# Antibody Fv variants against a bacterial WG repeat-containing protein

Target, a bacterial WG repeat-containing protein: MLNEITLIMAKKDDLWGVINLKGETVVNFEFKEVTVHEDFDLIQVENESGVGFYDTNGKKLVPCSYKDSKRPFGYNHIPVLNEFWGLIDRNGNYIIKDNYLDIEGFINRNMIFLKNVEKKWGAVNVNLNLIIPFVYDDIRIVW

Starting Fv, numbered sequentially along each chain: VH: EVKLVESGPELKKPGETVKISCKASGFTFALYNINWVKQAPGKGLKWMGWIRTFTGTTTYADDFKGRFAFSLETSASTAYLQINNLKNEDTATYFCARDSLFGPYLEYWGQGTTLTVSS VL: DIVMTQAPATLSVTPGDRVSLSCRASQSIDIYIYWYQQKSHESPRLLLKYTSQPESGIPSRFSGSGSGSDFTLTINSVEPEDVGMYYCQNYFNGKATFGGGTKLEIK

Structure prediction before any mutation:
Amino acid sequence: MLNEITLIMAKKDDLWGVINLKGETVVNFEFKEVTVHEDFDLIQVENESGVGFYDTNGKKLVPCSYKDSKRPFGYNHIPVLNEFWGLIDRNGNYIIKDNYLDIEGFINRNMIFLKNVEKKWGAVNVNLNLIIPFVYDDIRIVW
Amino acid sequence: EVKLVESGPELKKPGETVKISCKASGFTFALYNINWVKQAPGKGLKWMGWIRTFTGTTTYADDFKGRFAFSLETSASTAYLQINNLKNEDTATYFCARDSLFGPYLEYWGQGTTLTVSS
Amino acid sequence: DIVMTQAPATLSVTPGDRVSLSCRASQSIDIYIYWYQQKSHESPRLLLKYTSQPESGIPSRFSGSGSGSDFTLTINSVEPEDVGMYYCQNYFNGKATFGGGTKLEIK
């Protein structure tokens, strides 16, 4: 865990935003939810159009459009949900297109686990080489 | 062997309807999206949209919202492109194409279906 | 939507020449560009994915480079069978976009 906190999630007039330790606005107070992932330089935001992302300097990266997200897997690996799960980079480009029932990523271990529509789990590395074939009904990841 | 086989050439008049088929073989149909691509004579490739074979959910490019409909016959591993109220500018070759397991690039292409719309 | 702009529209070359085909995206797309070749009266074929990764069976004379918004397909020594159209493609926000294409022809 980092020993410094530099960003504050704050609610003003019933809307969430993000300020710094000087009280300066980093993300405007216009969202129904914000979540700071400072270790990945990401701020998740949500409005009526869906989920989007800013960086921790307040730069808009991905407009609000996704139904949901999970905790980012890394700086450049963001799981996003529309009808199905996929994986995007910081600019919204699909690393893995949204065709999966579930996704869990361990980028520091060079592994991305995917549940396909046949309800089978498999895994790829970050270069999208298949490491574990899609044959397992369930997985439990032990670190 | 992955194959996408499209139906044969079509000659139509304005106002008619056409339905082009794309029969897939050699892969698990439900795992991939089928894309449709238009190429007018002497022109470049124009993406029309895709259909998710698992659910039938469709995405259309803006220029192809309206008269164009994608559909499936999953028991036959077949995708369809229907064009209603045909117009002369619909004269083109229409390709179906399968994406890849993880990426959105089009790995396999049908041979194309030539549609001629003339009065 | 992302606009993909290809240049030149037509490129006339002599066999053995080293040629470069440009594709520019209207915004950053990192490395997420895909290249296709279409010979006359044929279906397109995937050449390169993720800027520089050749598809299986693609001759080594085809290579790709670039990042961000500026990308290049290079043919190190053009052969007569390379005549045809070359398209770049991006996929963003659920939509694919093709460039306008570059025609490669032999003098």

All structures and binding outcomes here are computer predictions, not measurements.

## Variant 1

Heavy-chain p.Asp99Gly with light-chain p.Tyr32Lys and p.Tyr50Ile makes the Fv far inferior in predicted binding to the starting design, which is the first baseline.

In the baseline, heavy-chain Asp99 forms a salt bridge with target Lys97. Light-chain Tyr32 rests against target Asn93 and Ile95, and light-chain Tyr50 grazes target Ile95 and Leu128. The variant cannot be placed reliably on the target, possibly because it gives up a charge pair and two aromatic rings at once.

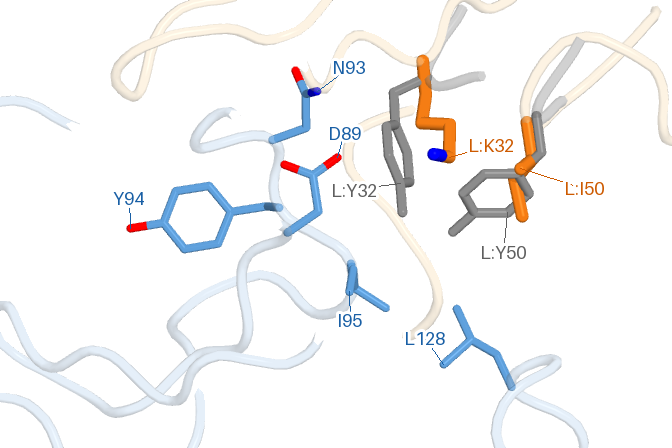
Light-chain p.Tyr32Lys and p.Tyr50Ile are overlaid on the baseline pose, with old side chains gray, new ones orange and target residues, including Asn93, Ile95 and Leu128, blue. Throughout, dashed lines are the polar contacts of just the one model drawn; a bond that most other predictions lack is treated as absent in the text.

## Variant 2

Following heavy-chain p.Leu31Ala, p.Asn33Ser and p.Arg52His and light-chain p.Phe92His, the complex shows severely impaired predicted binding.

Heavy-chain Arg52, in CDR-H2, normally forms salt bridges with target Glu83 and Asp98, which a shorter, mostly neutral histidine is unlikely to sustain. Heavy-chain Leu31 meets target Asn116, heavy-chain Asn33 lies near target Asn99, and light-chain Phe92 covers target Gly92 and Asn93. No dependable pose emerges, and the edits' effects cannot be separated.

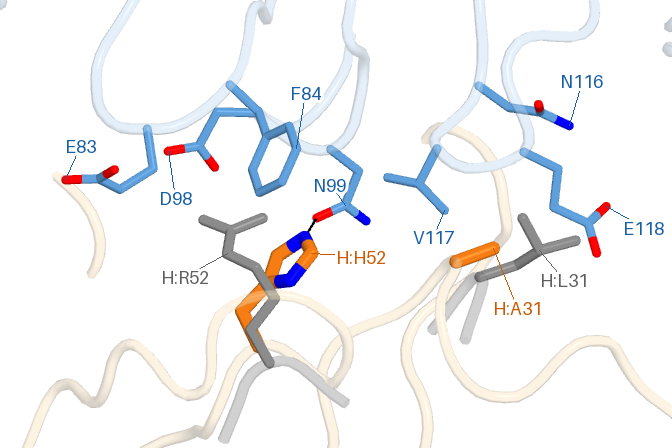
Heavy-chain p.Arg52His and p.Leu31Ala are shown with target Glu83, Phe84, Asp98 and Asn116.

## Variant 3

The heavy-chain p.Pro104Val variant is predicted to bind more avidly than the baseline and replaces it.

Both residues at this CDR-H3 position only brush target Lys97, so the contacts do not explain the gain. Releasing proline's backbone constraint may help the loop settle.

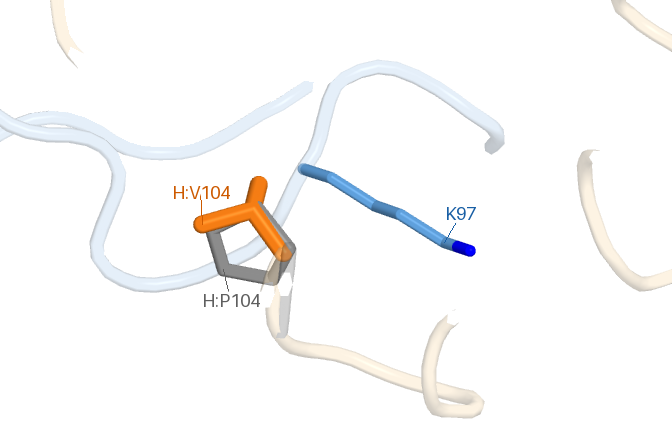
Heavy-chain p.Pro104Val is shown beside target Lys97.

## Variant 4

In terms of computed binding, heavy-chain p.Phe54Ala and p.Phe102Val with light-chain p.Gly94Arg leave the Fv on par with the baseline, which stays unchanged.

Heavy-chain Ala54 still reaches target Val117 but loses target Phe84. Heavy-chain Val102 keeps the backbone hydrogen bond to target Lys97 while giving up a hydrophobic patch of target Tyr100, Leu114, Val124, Leu128 and Phe134. New contacts may compensate: light-chain Arg94 engages target Asn82 and Tyr94, where glycine has no steady partner, and the backbones of heavy-chain Leu31 and Leu101 bond to target Lys97.

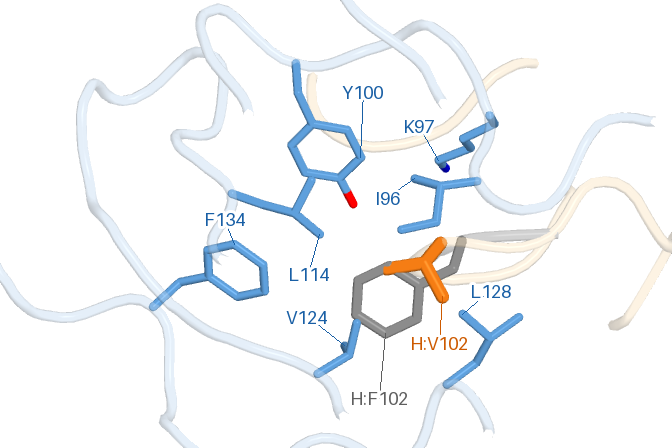
Heavy-chain p.Phe102Val is shown among target Lys97, Tyr100, Leu114, Val124 and Phe134.

## Variant 5

After heavy-chain p.Asn33Phe, p.Phe54Asp, p.Thr55Ile and p.Asp99Gly, modelled binding is greatly impaired.

The edits remove side chains that hydrogen-bond to target Asn99 (heavy-chain Asn33) and Glu83 (heavy-chain Thr55), along with the salt bridge to target Lys97. They also put an acid where heavy-chain Phe54 lies against target Phe84 and Val117, probably a poor match for that nonpolar surface. No reliable pose is available to show which change matters most.

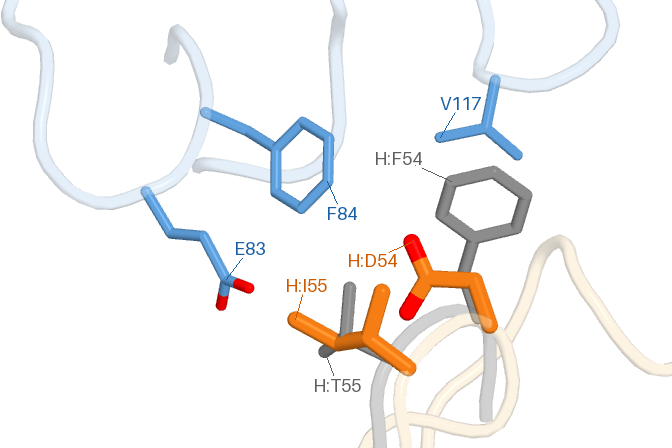
Heavy-chain p.Thr55Ile and p.Phe54Asp are overlaid on the baseline pose near target Glu83, Phe84 and Val117.

## Variant 6

The variant with heavy-chain p.Ala30Ile and light-chain p.Asn93Gln and p.Gly94Arg is expected to bind more avidly than the baseline, and all three edits carry forward.

In CDR-H1, isoleucine turns alanine's glancing contact with target Val117 into hydrophobic packing. The two CDR-L3 positions, previously without steady partners, now skim the surface: light-chain Gln93 at target Pro63, and light-chain Arg94 at target Asn82, Tyr94 and Asp98. The added packing plausibly contributes, though it is not tested alone.

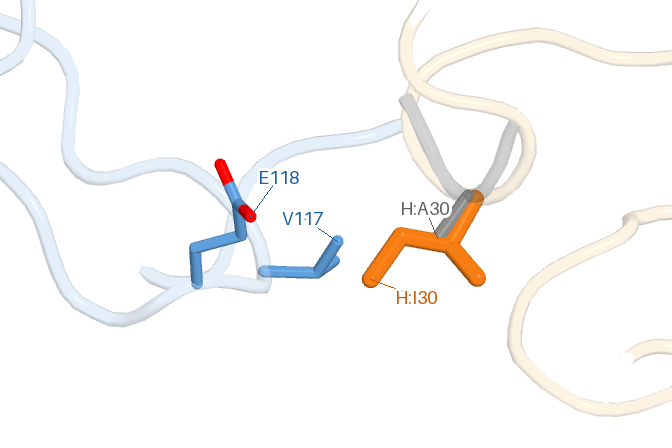
Heavy-chain p.Ala30Ile is shown with target Val117 and Glu118.

## Variant 7

Heavy-chain p.Ser100Gly and p.Phe102Val with light-chain p.Ile29Leu and p.Phe92Asn make the Fv superior in predicted binding, and it becomes the baseline.

Unlike the serine it replaces, heavy-chain Gly100 bonds to target Lys97 through its backbone, and heavy-chain Leu31 and Leu101 now do the same. Heavy-chain Val102 retains only target Val124 from the hydrophobic patch, while heavy-chain Leu101 gains target Leu130.

Light-chain Asn92 keeps phenylalanine's contact with target Gly92 and adds hydrogen bonds to target Asn91, Gly92 and Asn93, as suits an amide facing a polar loop. Light-chain residue 29 remains peripheral. Together, the new bonds appear to outweigh the reduced packing and a lost bond between heavy-chain Arg52 and target Asn99.

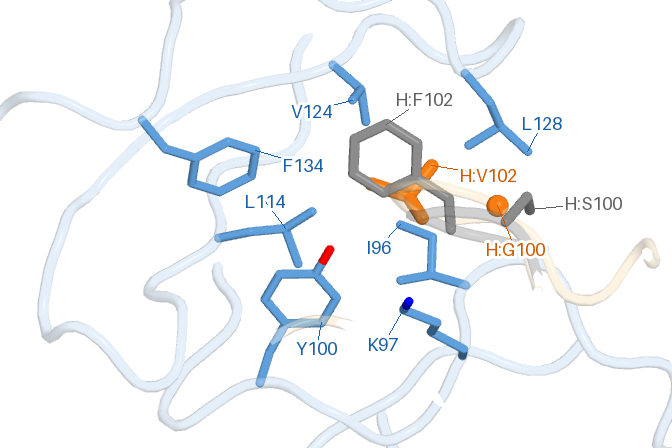
Heavy-chain p.Phe102Val and p.Ser100Gly are shown with target Lys97, Tyr100, Val124 and Phe134.

## Variant 8

Following heavy-chain p.Asn33Ser, p.Asp99Ser and p.Leu101Phe, the complex shows sharply impaired computed binding.

Heavy-chain Ser33 loses the hydrogen bond to target Asn99, and heavy-chain Ser99 cannot replace the salt bridge to target Lys97. Heavy-chain Phe101 still contacts target Leu130 and Phe134 but lacks leucine's backbone bonds to target Lys97 and Tyr100. Heavy-chain Leu31 and Gly100 also release the lysine, suggesting that the bonds around it depend on one another.

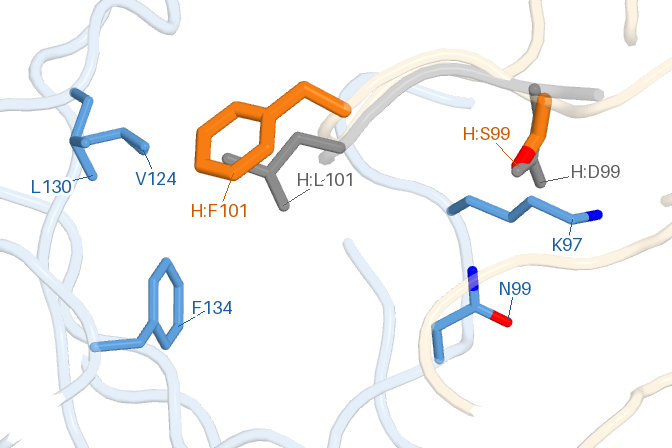
Heavy-chain p.Leu101Phe and p.Asp99Ser are shown with target Lys97, Leu130 and Phe134.

## Variant 9

The heavy-chain p.Val104Glu variant is predicted to bind less avidly than the baseline.

In the current baseline, heavy-chain Val104 sits against target Tyr94 and Lys97. Glutamate keeps the lysine contact but loses the tyrosine and brings its negative charge close to target Asp98. Repulsion and reduced packing probably account for the decline.

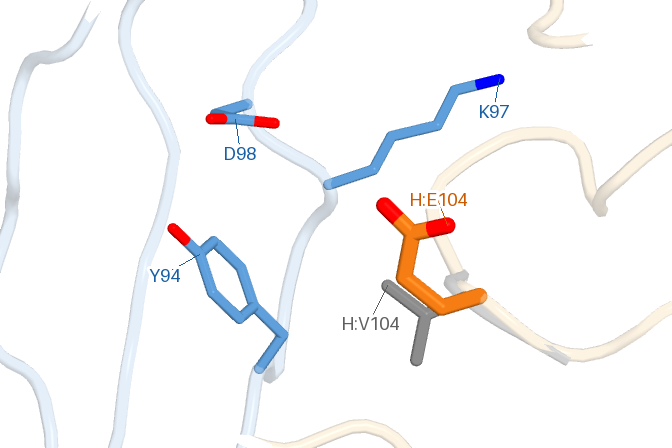
Heavy-chain p.Val104Glu is shown with target Tyr94, Lys97 and Asp98.

## Variant 10

Heavy-chain p.Thr57Arg, p.Asp99Gln and p.Val104Tyr with light-chain p.Gln93Ser make the Fv far inferior to the baseline in modelled binding.

Heavy-chain Arg57 replaces threonine's hydrogen bond to target Glu83 with a salt bridge, but heavy-chain Arg52 and Thr55 lose their own bonds to that acid. Heavy-chain Gln99 offers target Lys97 a hydrogen bond without the complementary charge. Light-chain Ser93 trades a backbone bond with target Gly92 for contact with target Tyr94. Although heavy-chain Tyr104 adds hydrogen bonds to target Asp98, the losses seem to dominate.

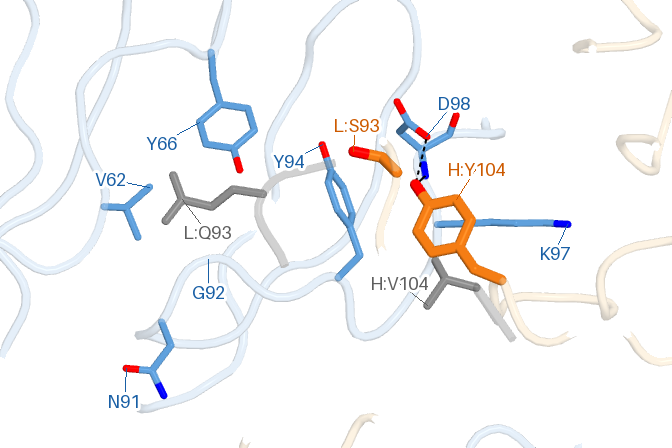
Heavy-chain p.Val104Tyr and light-chain p.Gln93Ser are shown with target Gly92, Tyr94, Lys97 and Asp98.

## Variant 11

After light-chain p.Tyr91Lys, the complex shows impaired predicted binding.

This CDR-L3 residue keeps its backbone bond with target Tyr94 but no longer nestles against it. Neighbouring light-chain Asn92 also loses its hold on target Asn91 and Gly92. New light-chain contacts with target Asn93 and Tyr66 apparently do not compensate.

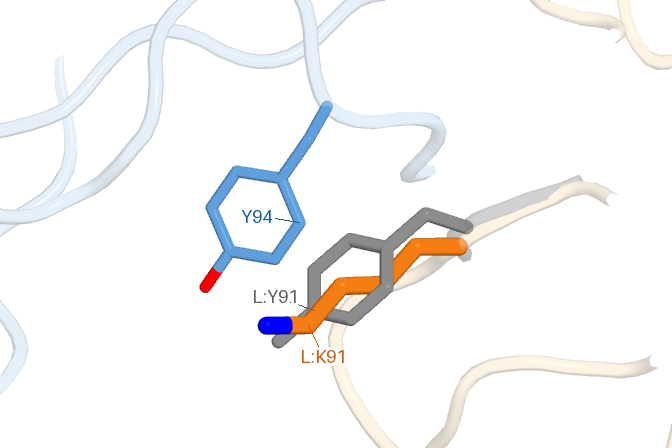
Light-chain p.Tyr91Lys is shown beside target Tyr94.

## Variant 12

The light-chain p.Tyr91Arg variant is expected to bind less avidly than the baseline.

Arginine likewise preserves the backbone bond and forfeits the packing with target Tyr94, this time leaving the bonds of light-chain Asn92 intact. The shared loss suggests that a flexible, positive side chain is a poor substitute for the aromatic ring.

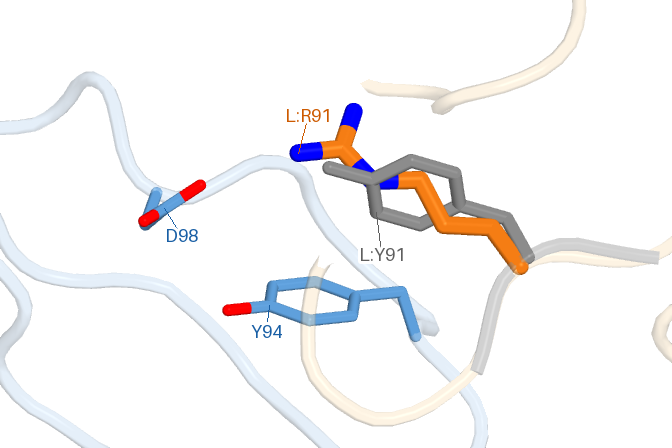
Light-chain p.Tyr91Arg is shown with target Tyr94 and Asp98.

## Variant 13

In terms of computed binding, heavy-chain p.Phe54Tyr, p.Val102Phe and p.Val104Pro make the Fv inferior to the baseline.

Heavy-chain Tyr54 preserves the contacts with target Phe84 and Val117, and heavy-chain Phe102 regains target Tyr100, Leu114 and Phe134. However, heavy-chain Pro104 only grazes target Tyr94, and heavy-chain Leu101 loses target Lys97, Leu130 and Phe134. The two reversions may fill the hydrophobic patch at the expense of the rest of CDR-H3.

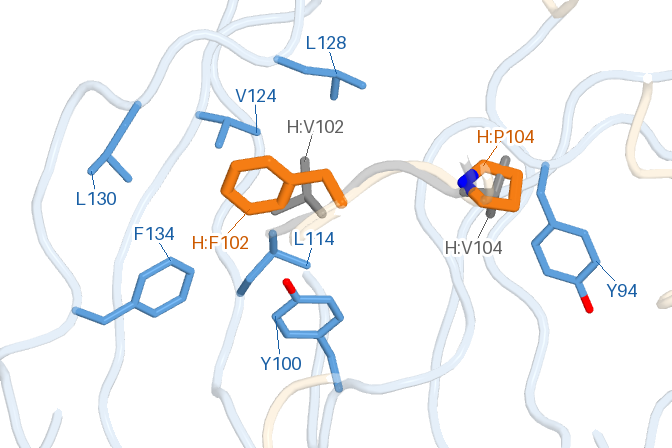
Heavy-chain p.Val102Phe and p.Val104Pro are shown with target Tyr94, Tyr100, Leu114 and Phe134.

## Variant 14

Following heavy-chain p.Gly100Leu and light-chain p.Asp30Gly and p.Tyr32Pro, predicted binding is severely impaired.

No trustworthy pose is found. Leucine may crowd the site where the heavy-chain Gly100 backbone meets target Lys97. Proline removes the ring lying against target Asp89, Asn93 and Ile95 and may distort CDR-L1. Any relief from removing the charge of light-chain Asp30 near target Asp89 is masked.

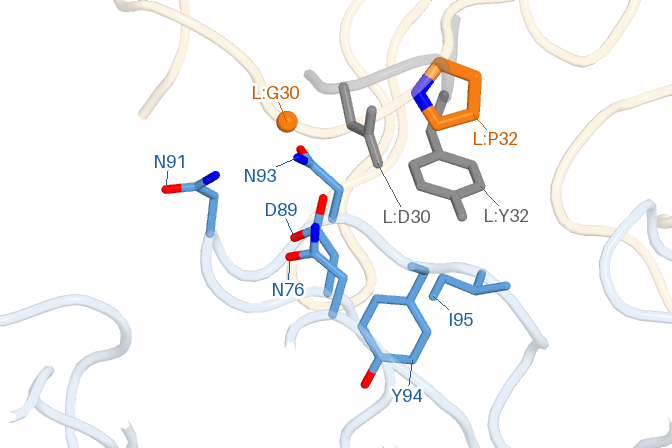
Light-chain p.Asp30Gly and p.Tyr32Pro are overlaid on the baseline pose near target Asp89, Asn93 and Ile95.

## Variant 15

The variant with light-chain p.Asp30Gly, p.Asn92Phe and p.Arg94Gly is predicted to bind less avidly than the baseline.

Light-chain Gly30 removes the like-charge pairing with target Asp89. Light-chain Phe92, however, cannot make asparagine's hydrogen bonds to target Asn91, Gly92 and Asn93, and light-chain Gly94 gives up arginine's packing against target Asn82 and Tyr94. Light-chain Gln27 and Ser28 also lose bonds to the target, so the losses probably exceed any electrostatic benefit.

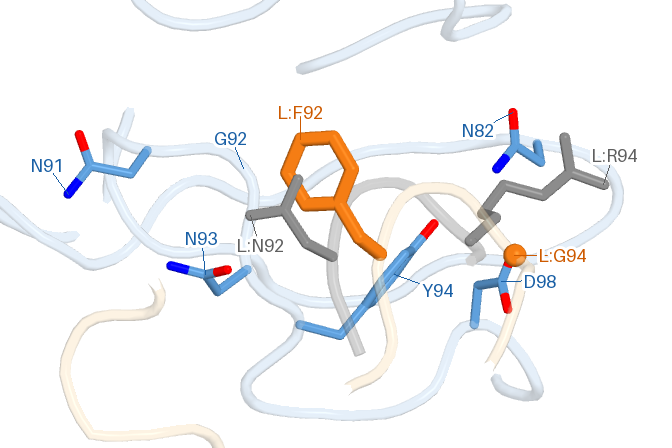
Light-chain p.Asn92Phe and p.Arg94Gly are shown with target Asn82, Asn91, Gly92, Asn93 and Tyr94.

## Final design and target preferences

Variant 7 is the best design, with predicted binding far better than the start. It carries heavy-chain p.Ala30Ile, p.Ser100Gly, p.Phe102Val and p.Pro104Val, and light-chain p.Ile29Leu, p.Phe92Asn, p.Asn93Gln and p.Gly94Arg.

Final Fv: VH: EVKLVESGPELKKPGETVKISCKASGFTFILYNINWVKQAPGKGLKWMGWIRTFTGTTTYADDFKGRFAFSLETSASTAYLQINNLKNEDTATYFCARDGLVGVYLEYWGQGTTLTVSS VL: DIVMTQAPATLSVTPGDRVSLSCRASQSLDIYIYWYQQKSHESPRLLLKYTSQPESGIPSRFSGSGSGSDFTLTINSVEPEDVGMYYCQNYNQRKATFGGGTKLEIK

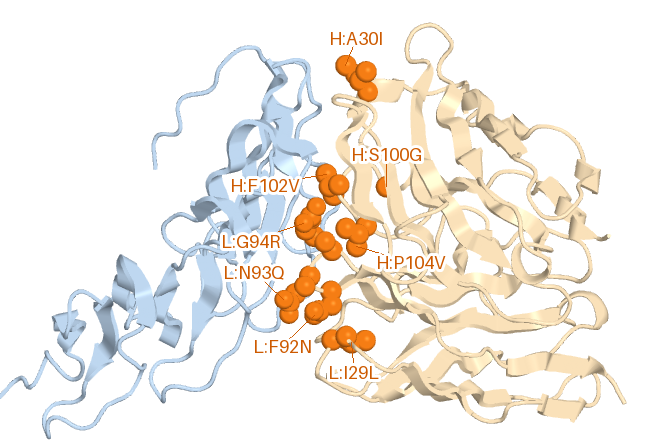
The final complex is shown with the target pale blue, the Fv pale orange and side chains that differ from the start as orange spheres.

The predictions favor surrounding target Lys97 with an acid at heavy-chain position 99 and backbone hydrogen bonds from heavy-chain residues 31 and 100–102. In CDR-H3, they prefer glycine at 100 and modest aliphatic side chains at 101, 102 and 104, although only valine at 104 is supported by single edits. Elsewhere, heavy-chain Arg52, Thr55 and Thr57 supply polar partners for target Glu83, while nonpolar heavy-chain Ile30 and Phe54 cover target Val117.

Along target residues 89–95, the favored light chain has aromatic rings at positions 32 and 91 and a hydrogen-bonding amide at 92, supported by Gln93 and Arg94.

The predictions argue against an acid or proline at heavy-chain position 104 and a positive charge at light-chain position 91. They also caution against replacing heavy-chain Asp99: every variant that does so fares far worse, though always alongside other edits.